# Binder design notes: an anti-sigma factor antagonist from a Planctomycetota bacterium

The target was an anti-sigma factor antagonist, or possibly one domain of it. Proteins of this family help switch on genes by binding anti-sigma factors, which frees the sigma factors they hold.

Target sequence: MRKFELKTQIVQKTLCARLSSDVDSGNAVILRSELAKAIQNGPPVVLLDLADVRKMDSAGIAVLVEMHDRLKQEGRQMGLINTPETVRGLLELLGVFEIYADMETGLKATKKLQANWQRLHDPTKPVE

The site was mostly helical. Its greasy part was built from target residues such as V29, A59, I61, A62, V63, L90, L93 and L94. Around these sat polar and charged groups: S25, R32, D57, S58, E66 and D69.

The binder was a 63-residue miniprotein that met the target with two helices. Helix 1 carried K8, M11, F12, F15, E18, L19 and N22 to the interface. Helix 2 carried E33, L34, L37, L38, F41, R44 and K48.

Starting sequence: MSEEERRKFEMFDEFFEELSRNLRRAKERGDEELAELLEDFMRRLSRKFRRFLEEVEEEEARE

A model of the two together, with the target as the first chain:
């Protein structure tokens, strides 16, 4: 079983979460628990950083799909950055994720969703 | 069926096989949380696959 760690930080009001290792059936439940904690009551946009991931099997992808669906139900978004070629084809086939090349691109692409979220949830501004 | 559609079909098929193996192993180990996660994903993948097949059939009907 491979040890797993989720490294998180807030960048431009976006939760950026980096997976420390590959994901398979041996650590997928740990990833599920750590991601659920990280996204609870967090920013509207989550960018998941796969730079340290070389392989991800069906168990890992199942976790990501579940978290994406949960965020979507809350009007939030999950995007993927630094996606390895070994999983990109399947992630694109599933068609559920917004996939960006890197953090800069992901932050730019989600600025509008961030701004809309702020406007709708800012009690000091008129609702339009 | 186009060559891209055939490639996608093969990707679905391979992924279903891997997912089925993972699910079987999770059940054999008694890992109920993982088995539930994989079963939910299996249902979602099946729905996606059915939609893919419908799109292929619609394209063939137009040709």
């Amino acid at each position: 079983m491979r040890k797993f760690e989720l490294k998180t930080q807030i960048v431009q009001k976006t939760l950026c979460a980096r997976l420390s290792s590959d994901v398979d059936s041996g650590n997928a439940v740990i990833l599920r628990s750590e991601l659920a904690k990280a996204i609870q009551n967090g920013p509207p946009v989550v960018l998941l950083d796969l730079a340290d991931v070389r392989k991800m099997d069906s168990a890992g992808i199942a976790v990501l799909v579940e978290m994406h669906d949960r965020l979507k139900q809350e009007g939030r978004q999950m995007g993927l950055i630094n996606t390895p070629e070994t999983v990109r084809g399947l992630l694109e086939l599933l068609g559920v994720f917004e996939i960006y090349a890197d953090m800069e691109t992901g932050l730019k692409a989600t600025k509008k969703l961030q701004a809309n979220w702020q406007r709708l949830h800012d009690p000091t501004k008129p609702v339009e | 069926m186009s060559e891209e559609e055939r490639r996608k079909f093969e990707m679905f098929d391979e992924f279903f096989e891997e997912l089925s193996r993972n699910l079987r192993r999770a059940k054999e180990r008694g890992d109920e949380e993982l088995a539930e996660l994989l079963e939910d994903f299996m249902r979602r993948l099946s729905r996606k696959f059915r939609r893919f097949l419908e799109e292929v059939e619609e394209e063939e009907a137009r040709e």

Nothing here was measured in a lab: the structures are models, and each effect was called from a structure prediction model's own confidence in the interface. Each round edited the parent sequence, meaning the best design so far, and its edits were carried forward only if the prediction improved.

## Round 1: F15L, E18R, E33F

F15L and E18R changed helix 1, and E33F changed helix 2. Together they were predicted to destabilize the complex strongly, so the parent sequence stayed. In the parent, F15 packed against S58, I61 and L90 of the target, the E18 side chain hydrogen-bonded to the S58 backbone, and E33 paired with R32. The edited binder had no reliably placed interface, so no single edit can be blamed. Losing the E33–R32 charge pair probably hurt.

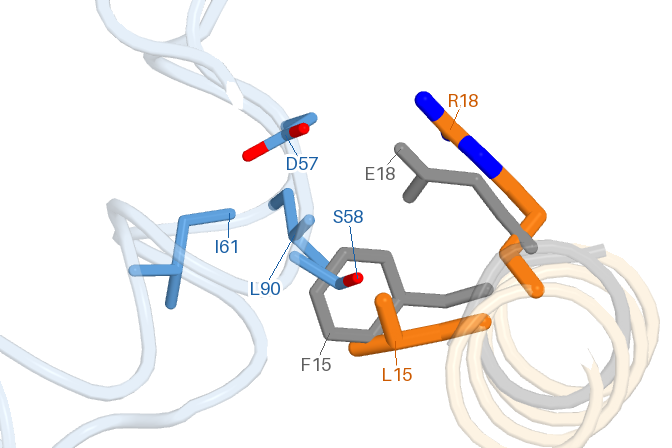
F15L and E18R near target residues D57, S58, I61 and L90, with the old side chains in gray, the new ones in orange and the target's residues in blue. These views use one predicted model apiece and draw its polar contacts as dashes; a bond that most other predictions lack is treated as absent in the text.

## Round 2: L34M, R44M, K48F

All three edits were on helix 2. The predicted effect was strongly negative, and the parent sequence was kept. M34 gave up S25 but reached A28 while holding V29. M44 still touched V65 but lost R44's salt bridge with D69. F48 covered L93 as well as L94. Greasy contact was therefore not scarce; the missing charge pair may have contributed, though the three edits cannot be separated.

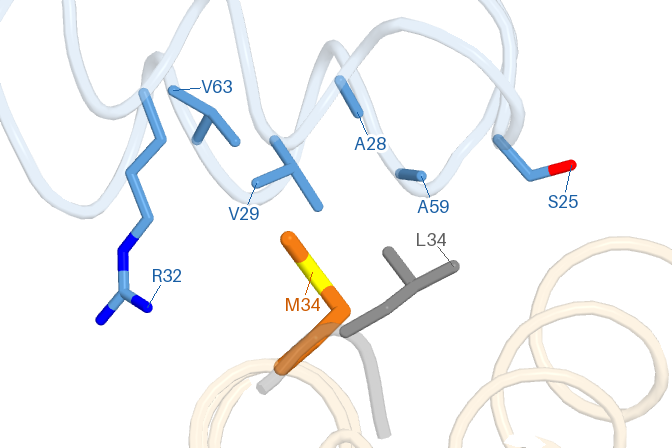
L34M beside target residues S25, A28, V29, R32, A59 and V63.

## Round 3: K8L, L37Y, F41L

K8L was on helix 1, the other two on helix 2. By the model, this version was less likely to bind, and the parent sequence did not change. L8 almost lost K8's contact with L93. Y37 kept A62, V63 and E66 and added hydrogen bonds to R32 and R70. L41 gave up V65 but touched S58. Since Y37 gained contacts, the trouble may lie elsewhere, perhaps in replacing the aromatic F41 with a smaller side chain.

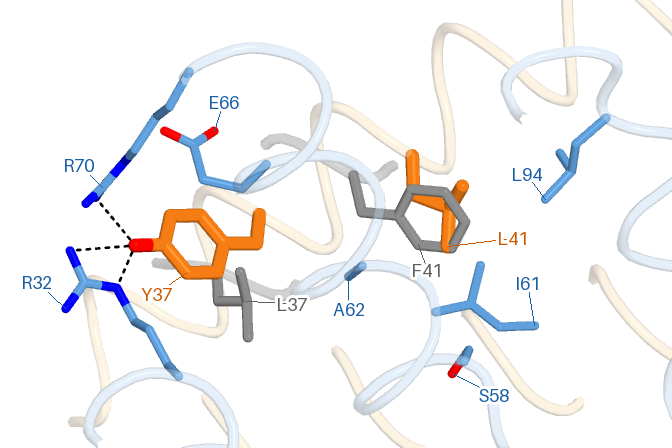
L37Y and F41L with target residues R32, S58, I61, A62, E66, R70 and L94.

## Round 4: M11K, E33L

This round paired a helix 1 edit, M11K, with a helix 2 edit, E33L. The pair was computed to be unfavorable and was dropped. M11 had packed on G89, L90 and L93, whereas K11 only grazed L93. L33 still rested on V29 but could not pair with R32. A charged side chain probably suits the greasy L90/L93 surface less well than methionine, but the share of each edit is unknown.

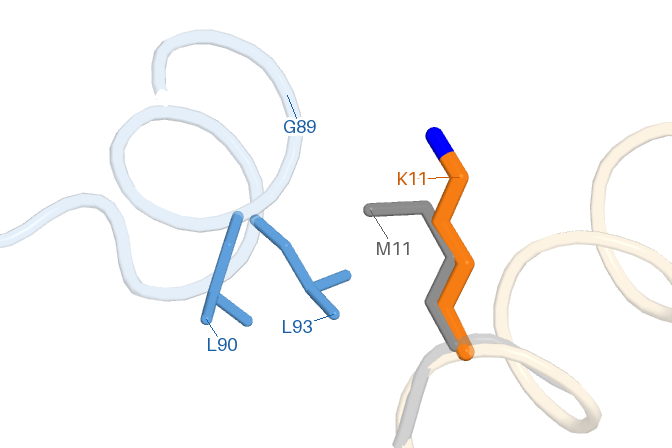
M11K facing target residues G89, L90 and L93.

## Round 5: D40R, K48M

Both edits were on helix 2. This pair was predicted to stabilize the complex, and it became the new parent sequence. D40 had made no steady contact; R40 formed a salt bridge with E66, despite lying near the like-charged R32. M48 kept K48's contact with L94 and added V96. Opposite charge at one position and a greasier side chain at the other both fit their surroundings, although the gain belongs to the pair.

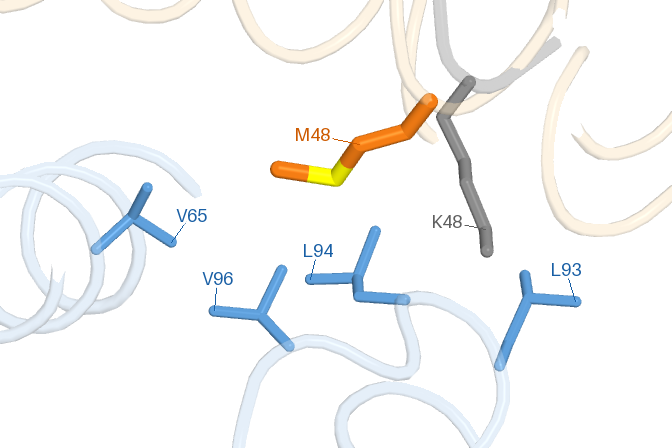
K48M with target residues V65, L93, L94 and V96.

## Round 6: L19I, R29E, R47E

All three edits were on or near the helical face: L19I and R29E on helix 1, R47E on helix 2. The predicted effect was negative, and the parent sequence stood. L19 had packed on S58, which I19 scarcely reached. R29 had made only a marginal contact with S25, and E29 made none; position 47 was free of the target before and after. The weakened S58 contact is the only visible clue, and it is a small one.

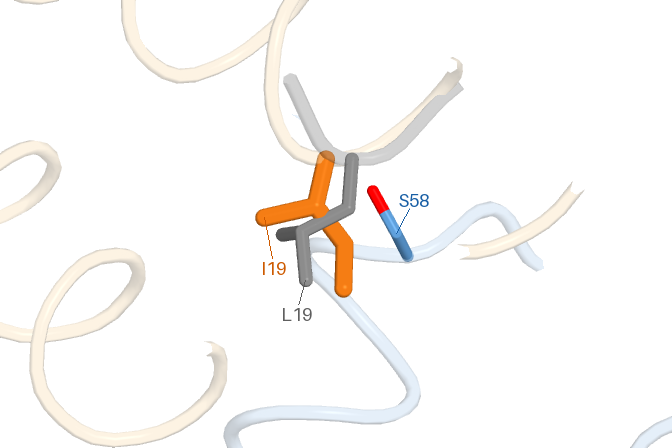
L19I next to target residue S58.

## Round 7: M11Q, F12M, L19I

These three helix 1 edits made the binder less likely to bind, by the model, and were not kept. Q11 held L93 but lost G89. M12 kept F12's contact with L93 and added L94, while I19 again had little hold on S58. Glutamine's polarity is probably a poor match for the greasy surface under position 11, but the edits were not tested apart.

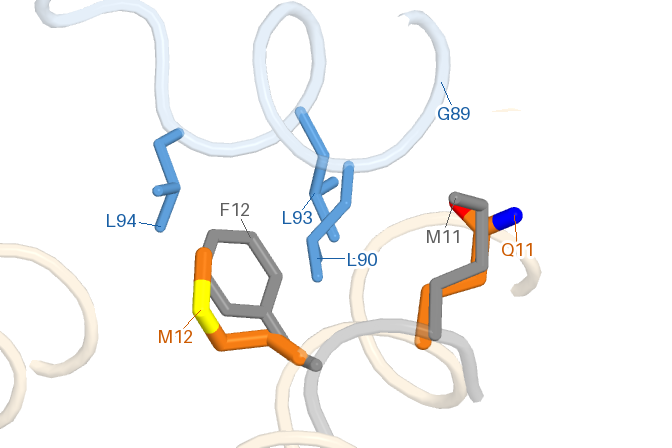
F12M and M11Q with target residues G89, L90, L93 and L94.

## Round 8: E18G, F41M

E18G was on helix 1 and F41M on helix 2. The combination was predicted to destabilize the complex, leaving the parent sequence in place. E18's side chain had hydrogen-bonded to S58, including its backbone; G18 had no side chain to do so and made a hydrogen bond through its own backbone instead. M41 exchanged I61 for L94. New hydrogen bonds from L19 and N22 did not rescue the prediction, and the lost E18 side chain is a plausible reason.

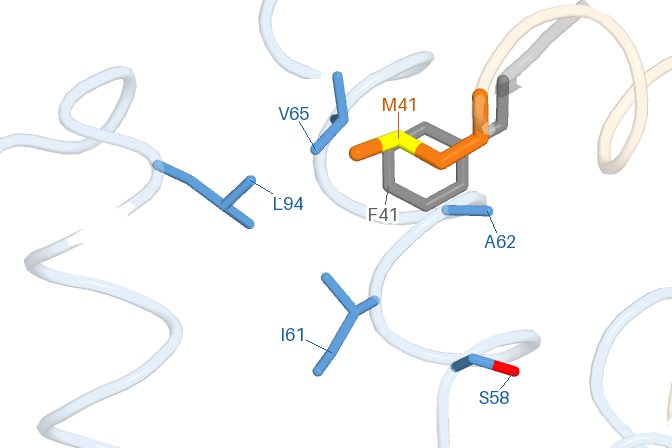
F41M among target residues S58, I61, A62, V65 and L94.

## Round 9: E17D, L19I

Both edits were on helix 1, and they were computed to be unfavorable. The parent sequence was retained. Position 17 touched nothing steadily with either acid, and I19 still packed on S58. The one recorded loss was on helix 2, where L37 no longer packed on R32. These contacts do not really explain the result.

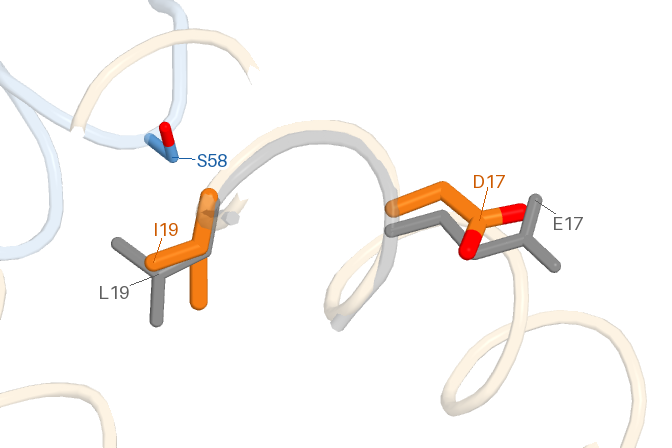
L19I and E17D near target residue S58.

## Round 10: N22Q, F41M

With N22Q on helix 1 and F41M on helix 2, the predicted effect was again negative, and neither edit was carried forward. Q22 preserved the hydrogen bonds to D57 and S58. M41 kept A62 and V65 but lost I61, and L37 lost R32. The likelier weak point is therefore position 41, where methionine lacks the aromatic ring of phenylalanine.

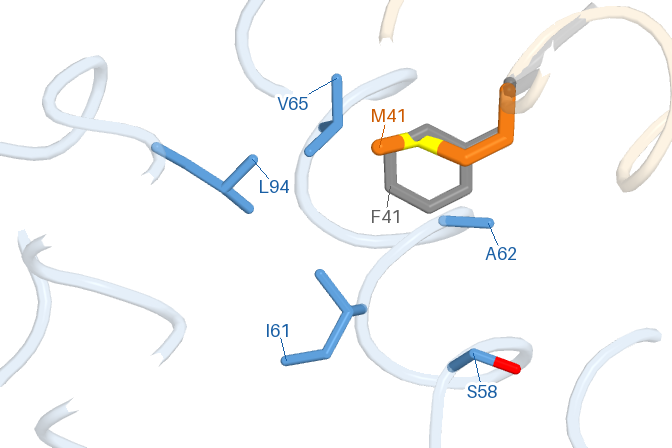
F41M with target residues S58, I61, A62, V65 and L94.

## Round 11: E33M, F41N

Both edits were on helix 2, and together they were predicted to be strongly destabilizing. The parent sequence remained. M33 lost both the V29 contact and the salt bridge, only brushing R32. N41 still touched A62 and V65 but not I61. A small polar side chain probably fits this greasy spot badly, and the lost charge pair may have added to the harm.

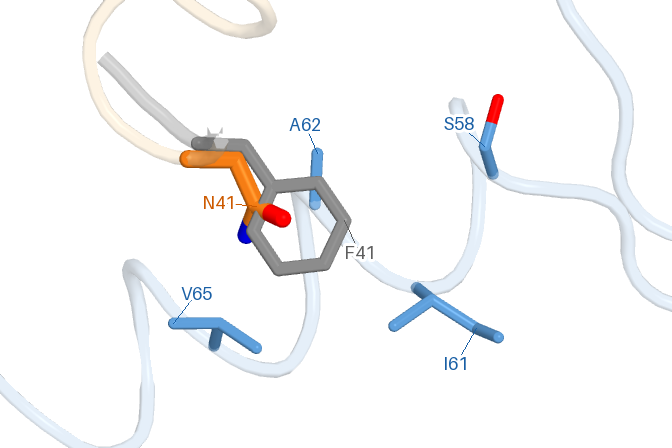
F41N with target residues S58, I61, A62 and V65.

## Round 12: F15L, L34F

F15L was on helix 1 and L34F on helix 2. The model saw practically no difference, so the parent sequence was kept. L15 held S58 and L90 but let go of I61. F34 left S25 and spread over A28, V29, A59 and V63. Meanwhile, the unedited E33 lost V29 and its salt bridge with R32. The larger greasy contact may have been offset by that lost charge pair.

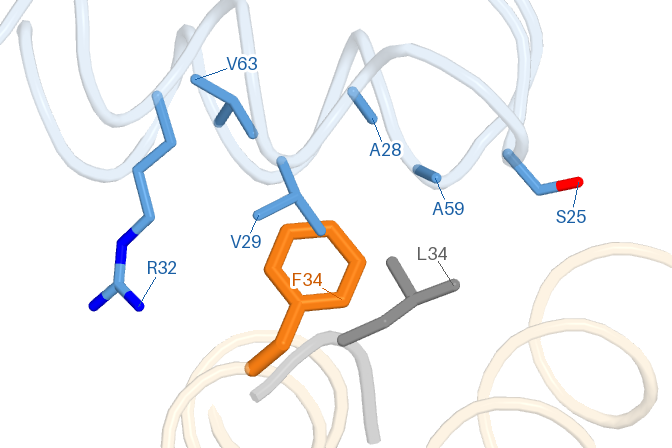
L34F with target residues S25, A28, V29, R32, A59 and V63.

## Round 13: M11A, L34M

This pair, M11A on helix 1 and L34M on helix 2, was less likely to bind, by the model, and was set aside. A11 barely reached L93 and lost G89. M34 moved from S25 to A28 and V29, and E33 lost its contact with V29. Alanine is probably too short to cover the surface that M11 covered, though L34M may share the blame.

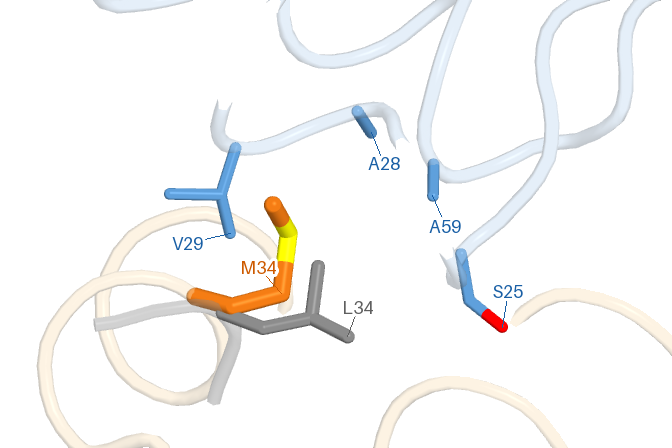
L34M with target residues S25, A28, V29 and A59.

## Round 14: E18G, E33A

E18G on helix 1 and E33A on helix 2 were computed to be highly unfavorable together, and the parent sequence held. G18 hardly touched S58, and its side-chain hydrogen bonds were gone. A33 still packed on V29 but could not pair with R32. Two polar anchors were removed at once, which probably explains much of the drop.

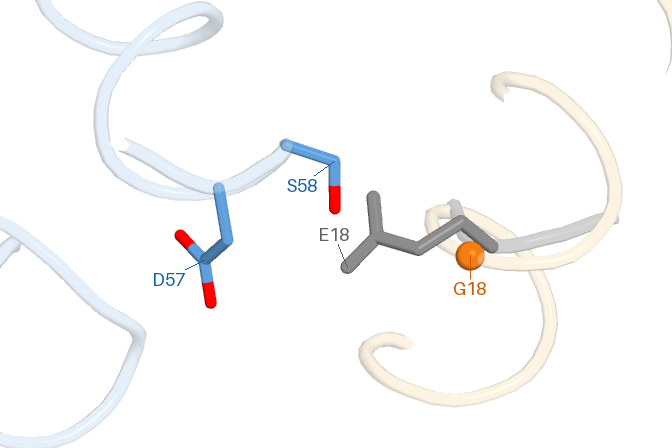
E18G beside target residues D57 and S58.

## Round 15: E18K, L37Q, R44E

One edit was on helix 1 and two were on helix 2. The predicted effect was strongly negative, and none was kept. The parent's L37 packed on R32, A62, V63 and E66, while R44 paired with D69. No dependable interface was predicted for the variant, so its contacts cannot be compared. R44E did place a negative charge where the parent had faced D69, a likely source of repulsion.

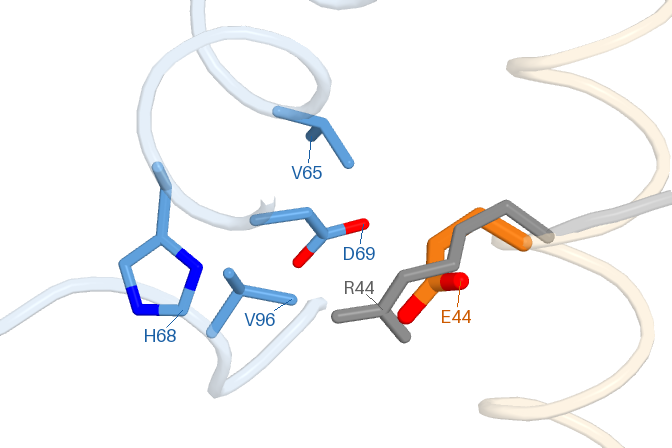
R44E, laid onto the earlier design's pose, with target residues V65, H68, D69 and V96.

## Round 16: F15L, R44S, M48I

F15L was on helix 1, with R44S and M48I on helix 2. This combination was computed to be favorable and became the parent sequence. L15 kept only S58, S44 barely touched V65 and D69, and I48 held L94 and V96 as M48 had. F41 also gained contact with S58. On balance, the contacts do not account for the improvement, since a salt bridge was lost.

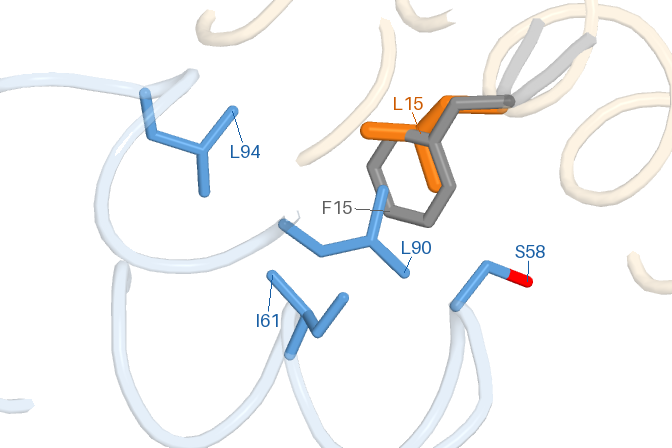
F15L with target residues S58, I61, L90 and L94.

## Final design

The best design overall combined F15L, D40R, R44S and K48I, and was predicted to bind better than the start.

Final sequence: MSEEERRKFEMFDELFEELSRNLRRAKERGDEELAELLERFMRSLSRIFRRFLEEVEEEEARE

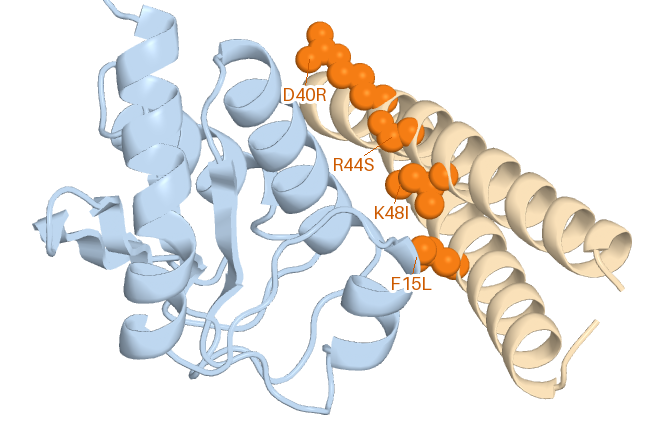
The whole final complex, with the target in pale blue, the binder in pale orange and the side chains that differ from the start as orange spheres.

## What this target wants from a binder

The predictions favor a greasy core with a few well-placed charges. On helix 1, M11 should stay a medium-sized greasy residue over G89 and L93: lysine, glutamine and alanine all appeared in weaker designs. On helix 2, F41 is best left aromatic over I61, A62 and V65, since leucine, methionine and asparagine all came with losses. L37 also belongs to this core. Position 48 favors methionine or isoleucine against L94 and V96.

E33 should remain acidic to pair with R32; every replacement came in a losing set. E18 is worth keeping for its side-chain hydrogen bond to the S58 backbone, even though D57 carries the same charge. R40 suits E66.

Some positions are less settled. Position 15 accepted phenylalanine or leucine, and position 44 accepted arginine or serine, while methionine and glutamate at 44 came with large losses. L19I was always in a losing set, but never alone. Because every round combined edits, these remain leanings, and whether any of the designs binds is unknown.